Student: The target is a Cof-subfamily hydrolase from subfamily IIB of the haloacid dehalogenase superfamily.

Target sequence: MSTLYITDLDGTLLNKQSAVSEHSAKIINQLIDQGALFSVATARSAASAMEKLSDIHFHLPVALMNGVLMFDTHTHTYTHHIAIDNVNAATVMDVMDKYGQTAYVFTFAQNQLYANYKCFSTQFQQKFCDERKSSGLKKFEMVDTFQSLLGVRDVIFFSMTGTYEQLLPICDELKTVTQGLNILMYKDFVEGIWFLEIFDASASKASALRYLKQYSGASEAVCFGDNYNDVDMMHTADRSYAVANAVDAAKQAATAVIGYNYNDAVAEFIREDYKKADIK

Starting minibinder: GLTKAEQLKAGILFAVQYLKEQESLTSEEDYEFMERFYKELGELIEEYKKYFDPNSPDYELNLKLWKAAKRLYEFRKKEFEEKYKRFKERKQ

Predicted complex (target, then binder):
């Protein structure tokens, strides 16, 4: 019998400095070396997540962008993705055009992630678009119109940035004119910056947990979280734990409450739980 | 065409998205590129405010974007400068 451990990052595995502590990384790596099944599910992209996770030597893919992508941290390749159907993608693109809203539109083909963008004819944008380098994590491509992507590559994710007042009407309209999409609007750490992200409704931290449980062959899944967006994952897991800093909804959904994220609670719990499992 | 204010707004929104997708900097060329980026972004943000029309229906939205962009710029530039300082120290 084997247990999959899967954790959220922000507010859960990450401490007050938005980092995996050296202590947590050491514990987790020792457990992985002993055969523990460990991964993460995060809203973060590969670039953002890998900055935080570089000290952990994962043996399982990590779930990125709320389960839209599964990423192998050793090979730097995406092993699974969830696409938006072309009708929904076209509708989102048309609403973006209506509001004059810029974005990255993420597409996937032939094991390559593309971040597609439009370049307005400003000197600043042209200068820094022309010098933007592709990487192993994604290829940046300029397009004249996002609609040119439909039927050519899988559209998987839309990412928009702006103020609350700029994004709210777009968010509200999309919720009325589309079905089967996650439409998530949330604020950045920097006051006044907001994000609007759109992806297929079948992608979630809960679906990532189910995928990883099957992928790993684990008989049990245990998860950790702190916030409203972890509740569904907690209900899906066989056991779930809320950090002490979690919102009440997460604590109520969880099997139990553990220590604070800034006291390495996730790593400490897994170490004790893995011992008790006596897996052979 | 686009008004001057609309052009500057588009440049700011591009820069905010650019920073959201910023990958780790590994070479001196990467750091020098981002140093130019922040210098020009700062200039763009200050230029943008000059073209606000208080009588425009977009005035309040433009002002809110400008304030948010300025806060983001100051925060990210400070982080960048600290990273660049450490990069230079490691090369010694």
């Amino acid at each position: 019998m084997s247990t999959l451990y899967i954790t959220d990052l922000d507010g859960t595995l990450l401490n007050k400095q938005s980092a995996v502590s050296e202590h947590s990384a050491k514990i987790i790596n020792q457990l992985i070396d002993q055969g523990a099944l460990f991964s993460v599910a995060t809203a973060r992209s590969a670039a953002s997540a890998m900055e935080k996770l570089s000290d952990i030597h994962f043996h399982l893919p990590v779930a990125l962008m709320n389960g839209v992508l599964m990423f192998d941290t050793h090979t730097h390749t995406y092993t699974h993705h969830i696409a938006i159907d072309n009708v929904n993608a076209a509708t989102v693109m048309d609403v973006m055009d209506k509001y004059g809203q810029t974005a990255y539109v993420f597409t996937f083909a032939q094991n390559q992630l593309y971040a597609n963008y439009k370049c307005f004819s400003t000197q600043f944008q042209q200068k820094f678009c022309d010098e933007r380098k592709s990487s192993g994590l994604k290829k940046f491509e300029m397009v004249d119109t996002f609609q040119s992507l439909l039927g050519v590559r899988d559209v998987i994710f839309f990412s928009m940035t702006g103020t609350y007042e700029q994004l709210l009407p777009i968010c509200d309209e999309l919720k009325t004119v589309t079905q089967g999409l996650n439409i998530l609007m949330y604020k950045d750490f920097v006051e006044g910056i907001w994000f609007l992200e759109i992806f297929d409704a079948s992608a979630s931290k809960a679906s990532a947990l189910r995928y990883l449980k099957q992928y790993s062959g684990a008989s049990e899944a245990v998860c950790f979280g702190d916030n409203y967006n972890d509740v569904d994952m907690m209900h899906t897991a066989d056991r779930s734990y809320a950090v002490a800093n979690a919102v009440d909804a997460a604590k109520q959904a969880a099997t139990a409450v553990i220590g604070y994220n800034y006291n390495d609670a996730v790593a400490e719990f897994i170490r004790e739980d893995y011992k008790k499992a006596d897996i052979k | 065409g686009l008004t001057k204010a609309e052009q500057l707004k588009a440049g700011i929104l591009f820069a905010v998205q650019y920073l959201k997708e910023q990958e780790s900097l590994t070479s001196e060329e990467d750091y020098e590129f981002m140093e130019r980026f922040y210098k020009e972004l700062g200039e763009l943000i200050e230029e943008y405010k000059k073209y606000f029309d208080p009588n425009s229906p977009d005035y309040e939205l433009n002002l809110k974007l400008w304030k948010a962009a300025k806060r983001l710029y100051e925060f990210r530039k400070k982080e960048f400068e600290e990273k660049y300082k450490r990069f230079k120290e490691r090369k010694q």

Tutor: All structures and binding outcomes here are computed predictions, not measurements.

Student: Might a binder with Q17M, Y18W and L44Y be expected to bind more poorly?

Tutor: No; predicted binding is similar, so the starting design remains the current lead. Met17 trades a hydrogen bond to target Thr161 for broader packing. Trp18 keeps target Arg132 but loses Phe128, and Tyr44 rests on target Phe124 as leucine does. Gains and losses may cancel.

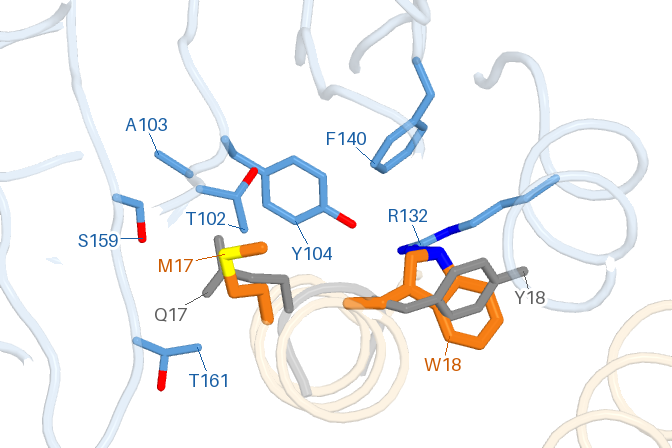
Q17M and Y18W, old side chains gray and new ones orange, with target residues including Tyr104, Arg132 and Thr161 in blue. Only one of the repeated predictions is pictured each time, with dashes for its possible hydrogen bonds; the text follows the consensus of the predictions, so the two can differ.

Student: Does a design with F37H, R71I and F75M retain, exceed or fall short of the lead's binding?

Tutor: It is predicted to fall far short. In the lead, Phe37 meets target Phe124 and Phe128, Arg71 hydrogen-bonds to target Glu191's backbone, and Phe75 lies against target Phe189 and Val190. Disturbing all three may remove too much support, but the variant cannot be placed reliably, so its contacts are unknown.

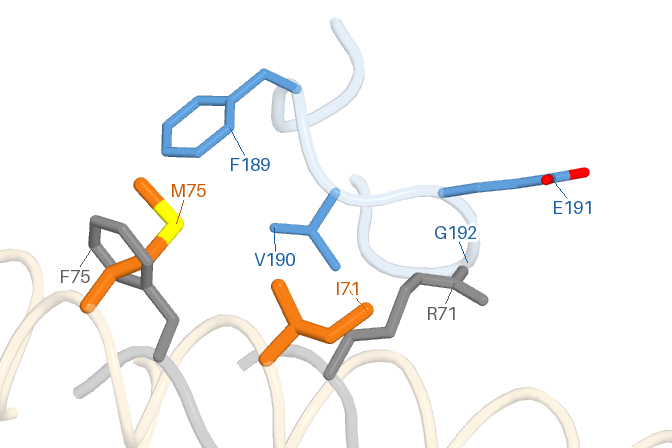
R71I and F75M beside target Phe189, Val190 and Glu191.

Student: If the lead acquires Y18L, F33N and K64T, which way would binding move?

Tutor: Downward, by prediction. Leu18 keeps its partners, but Asn33 gives up packing on target Phe128 and Glu131, and Thr64 loses a salt bridge to target Glu165. Losing the ring's nonpolar cover is a plausible cause, though it is not isolated.

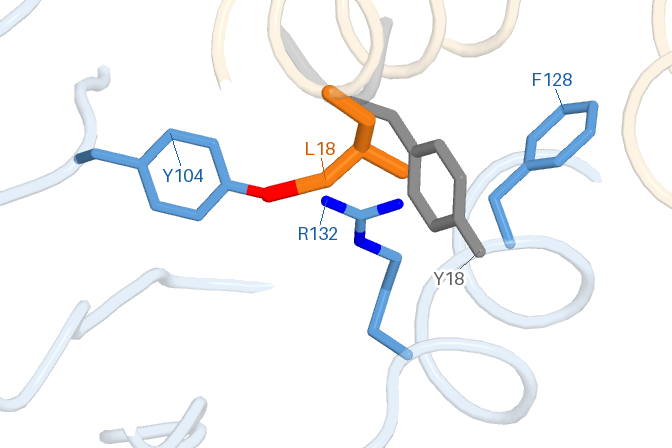
Y18L with target Tyr104, Phe128 and Arg132.

Student: Does Q22W impair binding?

Tutor: No; modelled binding is intact, and the lead stays. Both glutamine and tryptophan only graze target Ala47 from this binder loop, so the large ring probably finds little to bury itself against.

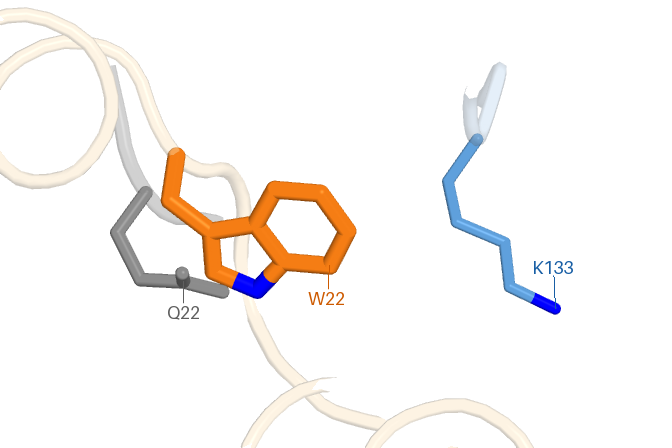
Q22W with target Lys133.

Student: Might F37W alone bind more poorly?

Tutor: Yes, poorer binding is expected. Trp37 still meets target Phe124 and Phe128, but binder Phe14 and Ala15 lose contact with Phe124. The bulkier ring may disrupt a closely fitted aromatic cluster.

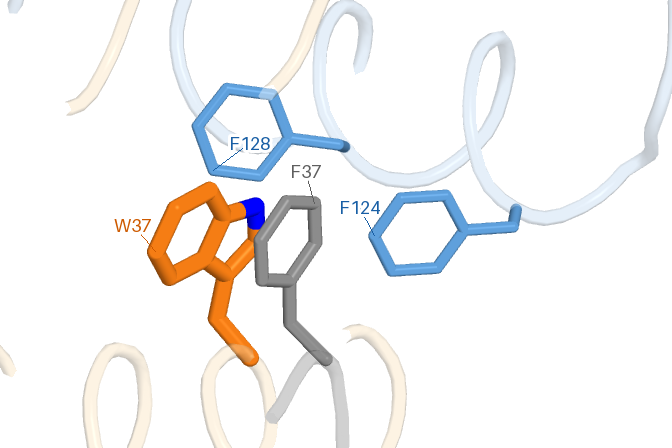
F37W with target Phe124 and Phe128.

Student: Does Y18L alone retain, exceed or fall short of the lead's binding?

Tutor: It retains it in the prediction, without being adopted. Leu18 shifts from target Phe128 and Arg132 to Phe140, another hydrophobic partner. This suggests the earlier decline involving Y18L owes more to F33N, K64T or the combination.

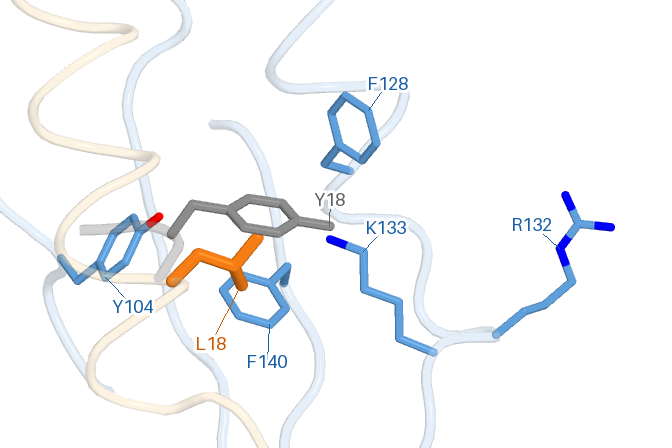
Y18L with target Phe128, Arg132 and Phe140.

Student: Suppose the lead gains F14H, Q22L and L65S. Where would binding go?

Tutor: It is expected to drop. Binder Phe14 packs against target Phe124, Gln125 and Cys129, whereas His14 hydrogen-bonds to target Tyr104 and Gln125. Ser65 scarcely reaches target Thr163, and Leu22 stays peripheral. The new polar bonds may not repay the lost hydrophobic burial.

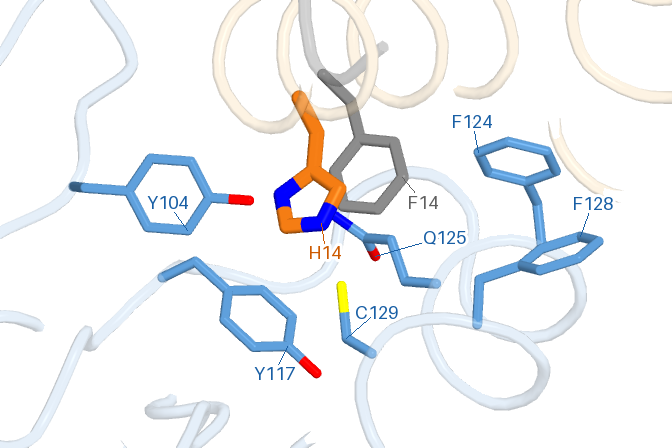
F14H among target Tyr104, Tyr117, Phe124 and Gln125.

Student: Do G11S, F14I and F37M impair binding?

Tutor: Yes, predicted binding is impaired. Ser11 gains a hydrogen bond to target Ser121's backbone, Ile14 moves to target Thr102 and Tyr104, and Met37 keeps both phenylalanine partners. Removing two rings from the aromatic cluster probably outweighs the gains.

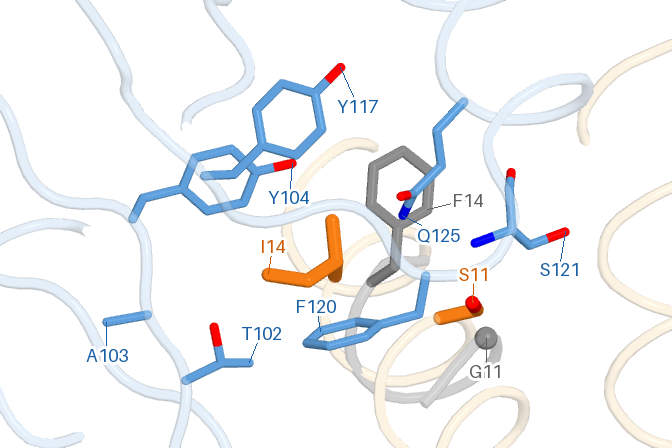
F14I and G11S with target Thr102, Tyr104 and Ser121.

Student: Might A15F be expected to bind more poorly?

Tutor: No; it is predicted to bind better and becomes the current lead. Alanine reaches only target Phe124, while Phe15 also reaches Gln125 and Phe128. This lone swap earns the credit, probably by filling space beside the target's rings, even though binder Phe14 loses Phe124.

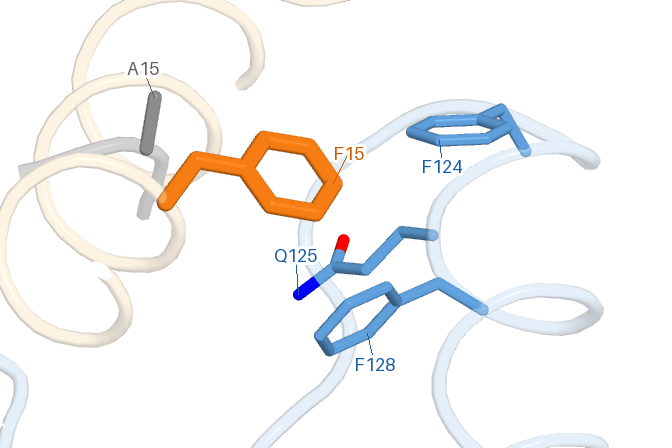
A15F with target Phe124, Gln125 and Phe128.

Student: With K9M, Q17F and E23I added, does binding match, exceed or fall short of this lead's?

Tutor: It falls far short in the prediction. Phe17 loses glutamine's hydrogen bonds to target Ser159 and Thr161 and lies toward Phe106 and Phe140, perhaps fitting the original site poorly. Ile23 loses a hydrogen bond to target Leu137's backbone, and Met9 has no lasting contact. The blame cannot be divided.

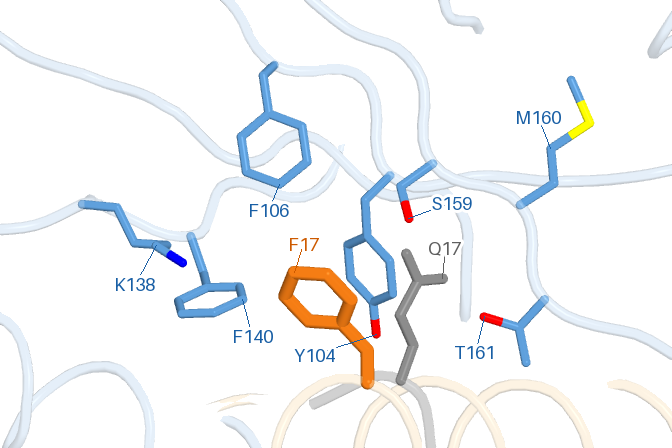
Q17F with target Tyr104, Phe106, Phe140 and Thr161.

Student: If the lead takes on L61E, R71K and F75Y, which way would binding move?

Tutor: Probably nowhere; the prediction is flat and the lead stays. Glu61 loses packing against target Glu165 and Gln166, while Lys71 exchanges arginine's hydrogen bond for contact with target Val190. Tyr75 picks up target Phe189, which may compensate.

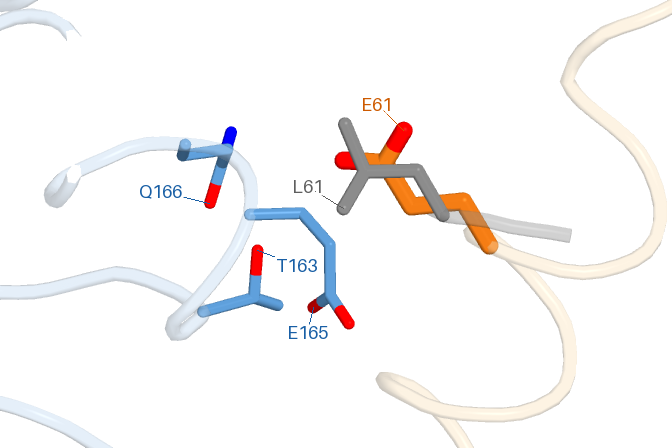
L61E with target Thr163, Glu165 and Gln166.

Student: Do R36K, L61F and L65V impair binding?

Tutor: Yes, computed binding is weaker. Yet Lys36 keeps the salt bridge to target Glu131, and Phe61 and Val65 keep their partners. Lys36 does sit near target Lys127, which could repel it, but the contacts offer no firm explanation.

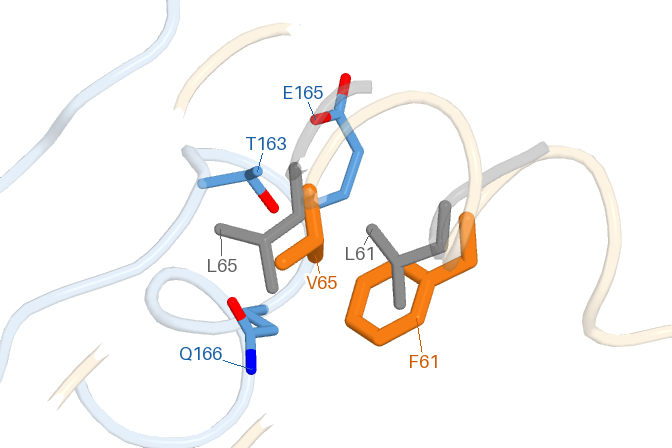
L61F and L65V with target Thr163, Glu165 and Gln166.

Student: Might a design with K9R, A10G and L72K bind more poorly?

Tutor: No; better binding is expected, and all three swaps enter the current lead. Lys72 keeps leucine's contact with target Val190 and adds a salt bridge to Asp188, a pairing suited to a hydrocarbon stem with a charged tip. Arg9 and Gly10 only brush the target, so Lys72 is the likeliest contributor, though untested alone.

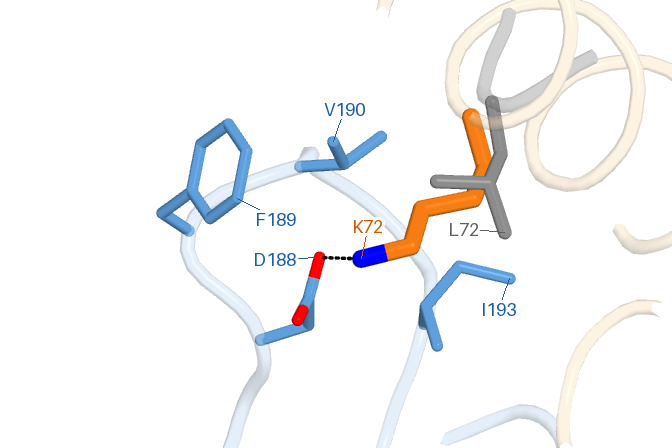
L72K with target Asp188 and Val190.

Student: Does adding G10D, Q17L and K64E retain, exceed or fall short of that binding?

Tutor: It is predicted to exceed it, making this the current lead. Leu17 gives up hydrogen bonds but nestles among target Ala103, Tyr104, Ser159, Met160, Thr161 and Phe195. Asp10 adds packing against target Thr102 and Phe120. Together these may outweigh Glu64's loss of the salt bridge to target Glu165.

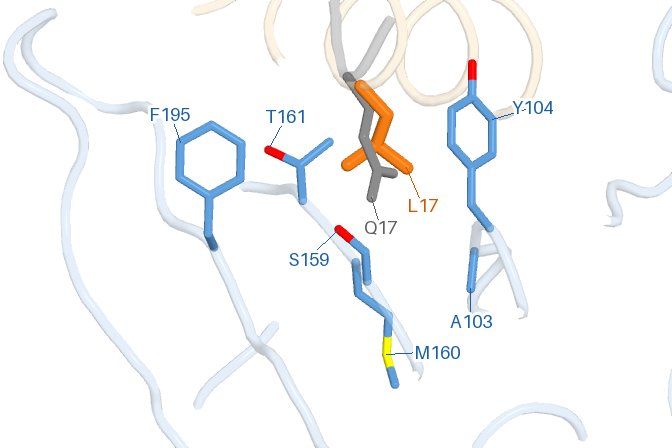
Q17L among target Ala103, Tyr104, Met160 and Phe195.

Student: Does L13D impair binding?

Tutor: No; predicted binding holds, and the lead is unchanged. Asp13 loses target Thr102 but still touches Thr161. Tolerance of a charge suggests this position is partly exposed to water.

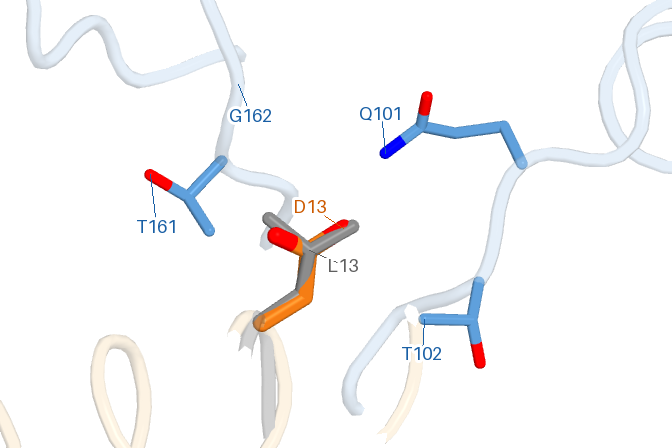
L13D with target Thr102 and Thr161.

Student: Might D10N, L17V and R71A be expected to weaken binding?

Tutor: Yes, far poorer binding is expected. Asn10 keeps its partners, but the shorter Val17 reaches only target Tyr104 and Thr161, and Ala71 loses the hydrogen bond to target Glu191. An underfilled pocket and a lost anchor could both contribute.

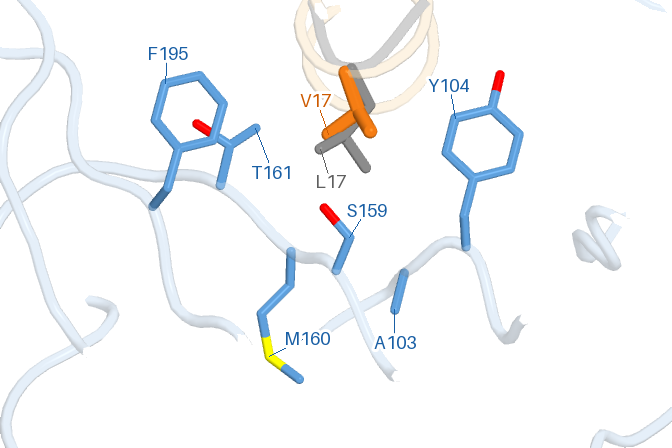
L17V with target Tyr104, Thr161 and Phe195.

Student: Which design comes out best overall?

Tutor: The one carrying K9R, A10D, A15F, Q17L, K64E and L72K relative to the start. It is predicted to bind far better, with a confidently modelled interface.

Final sequence: GLTKAEQLRDGILFFVLYLKEQESLTSEEDYEFMERFYKELGELIEEYKKYFDPNSPDYELNLELWKAAKRKYEFRKKEFEEKYKRFKERKQ

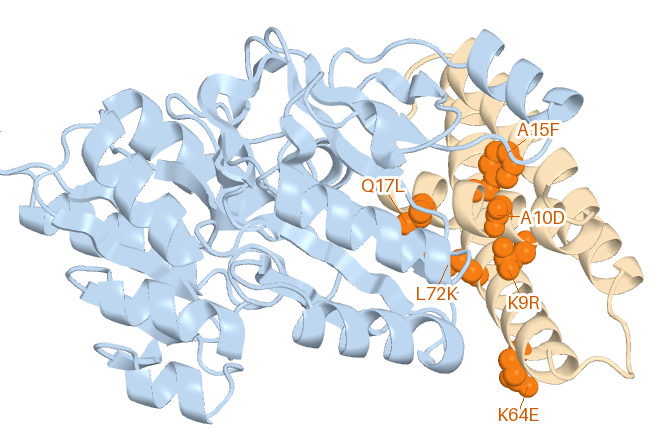
The final complex, with the target pale blue, the binder pale orange and side chains that differ from the start as orange spheres.

Student: What does this target want from a binder?

Tutor: The predictions favor phenylalanines at binder positions 14, 15, 33 and 37, around the target's Phe124 and Phe128 patch. Single swaps give the clearest evidence: phenylalanine beats alanine at 15 and tryptophan at 37.

From combined swaps, and so less certainly, they favor binder Leu17 between target Tyr104 and Phe195, Lys72 beside target Asp188, and a long, positive side chain at 71 near target Glu191. Binder positions 13, 18 and 22 tolerate the single swaps tried.

They argue against extra bulk at binder position 37 and, more tentatively, against phenylalanine or valine at 17, shortening Leu65, or replacing the clustered phenylalanines with polar or nonaromatic side chains.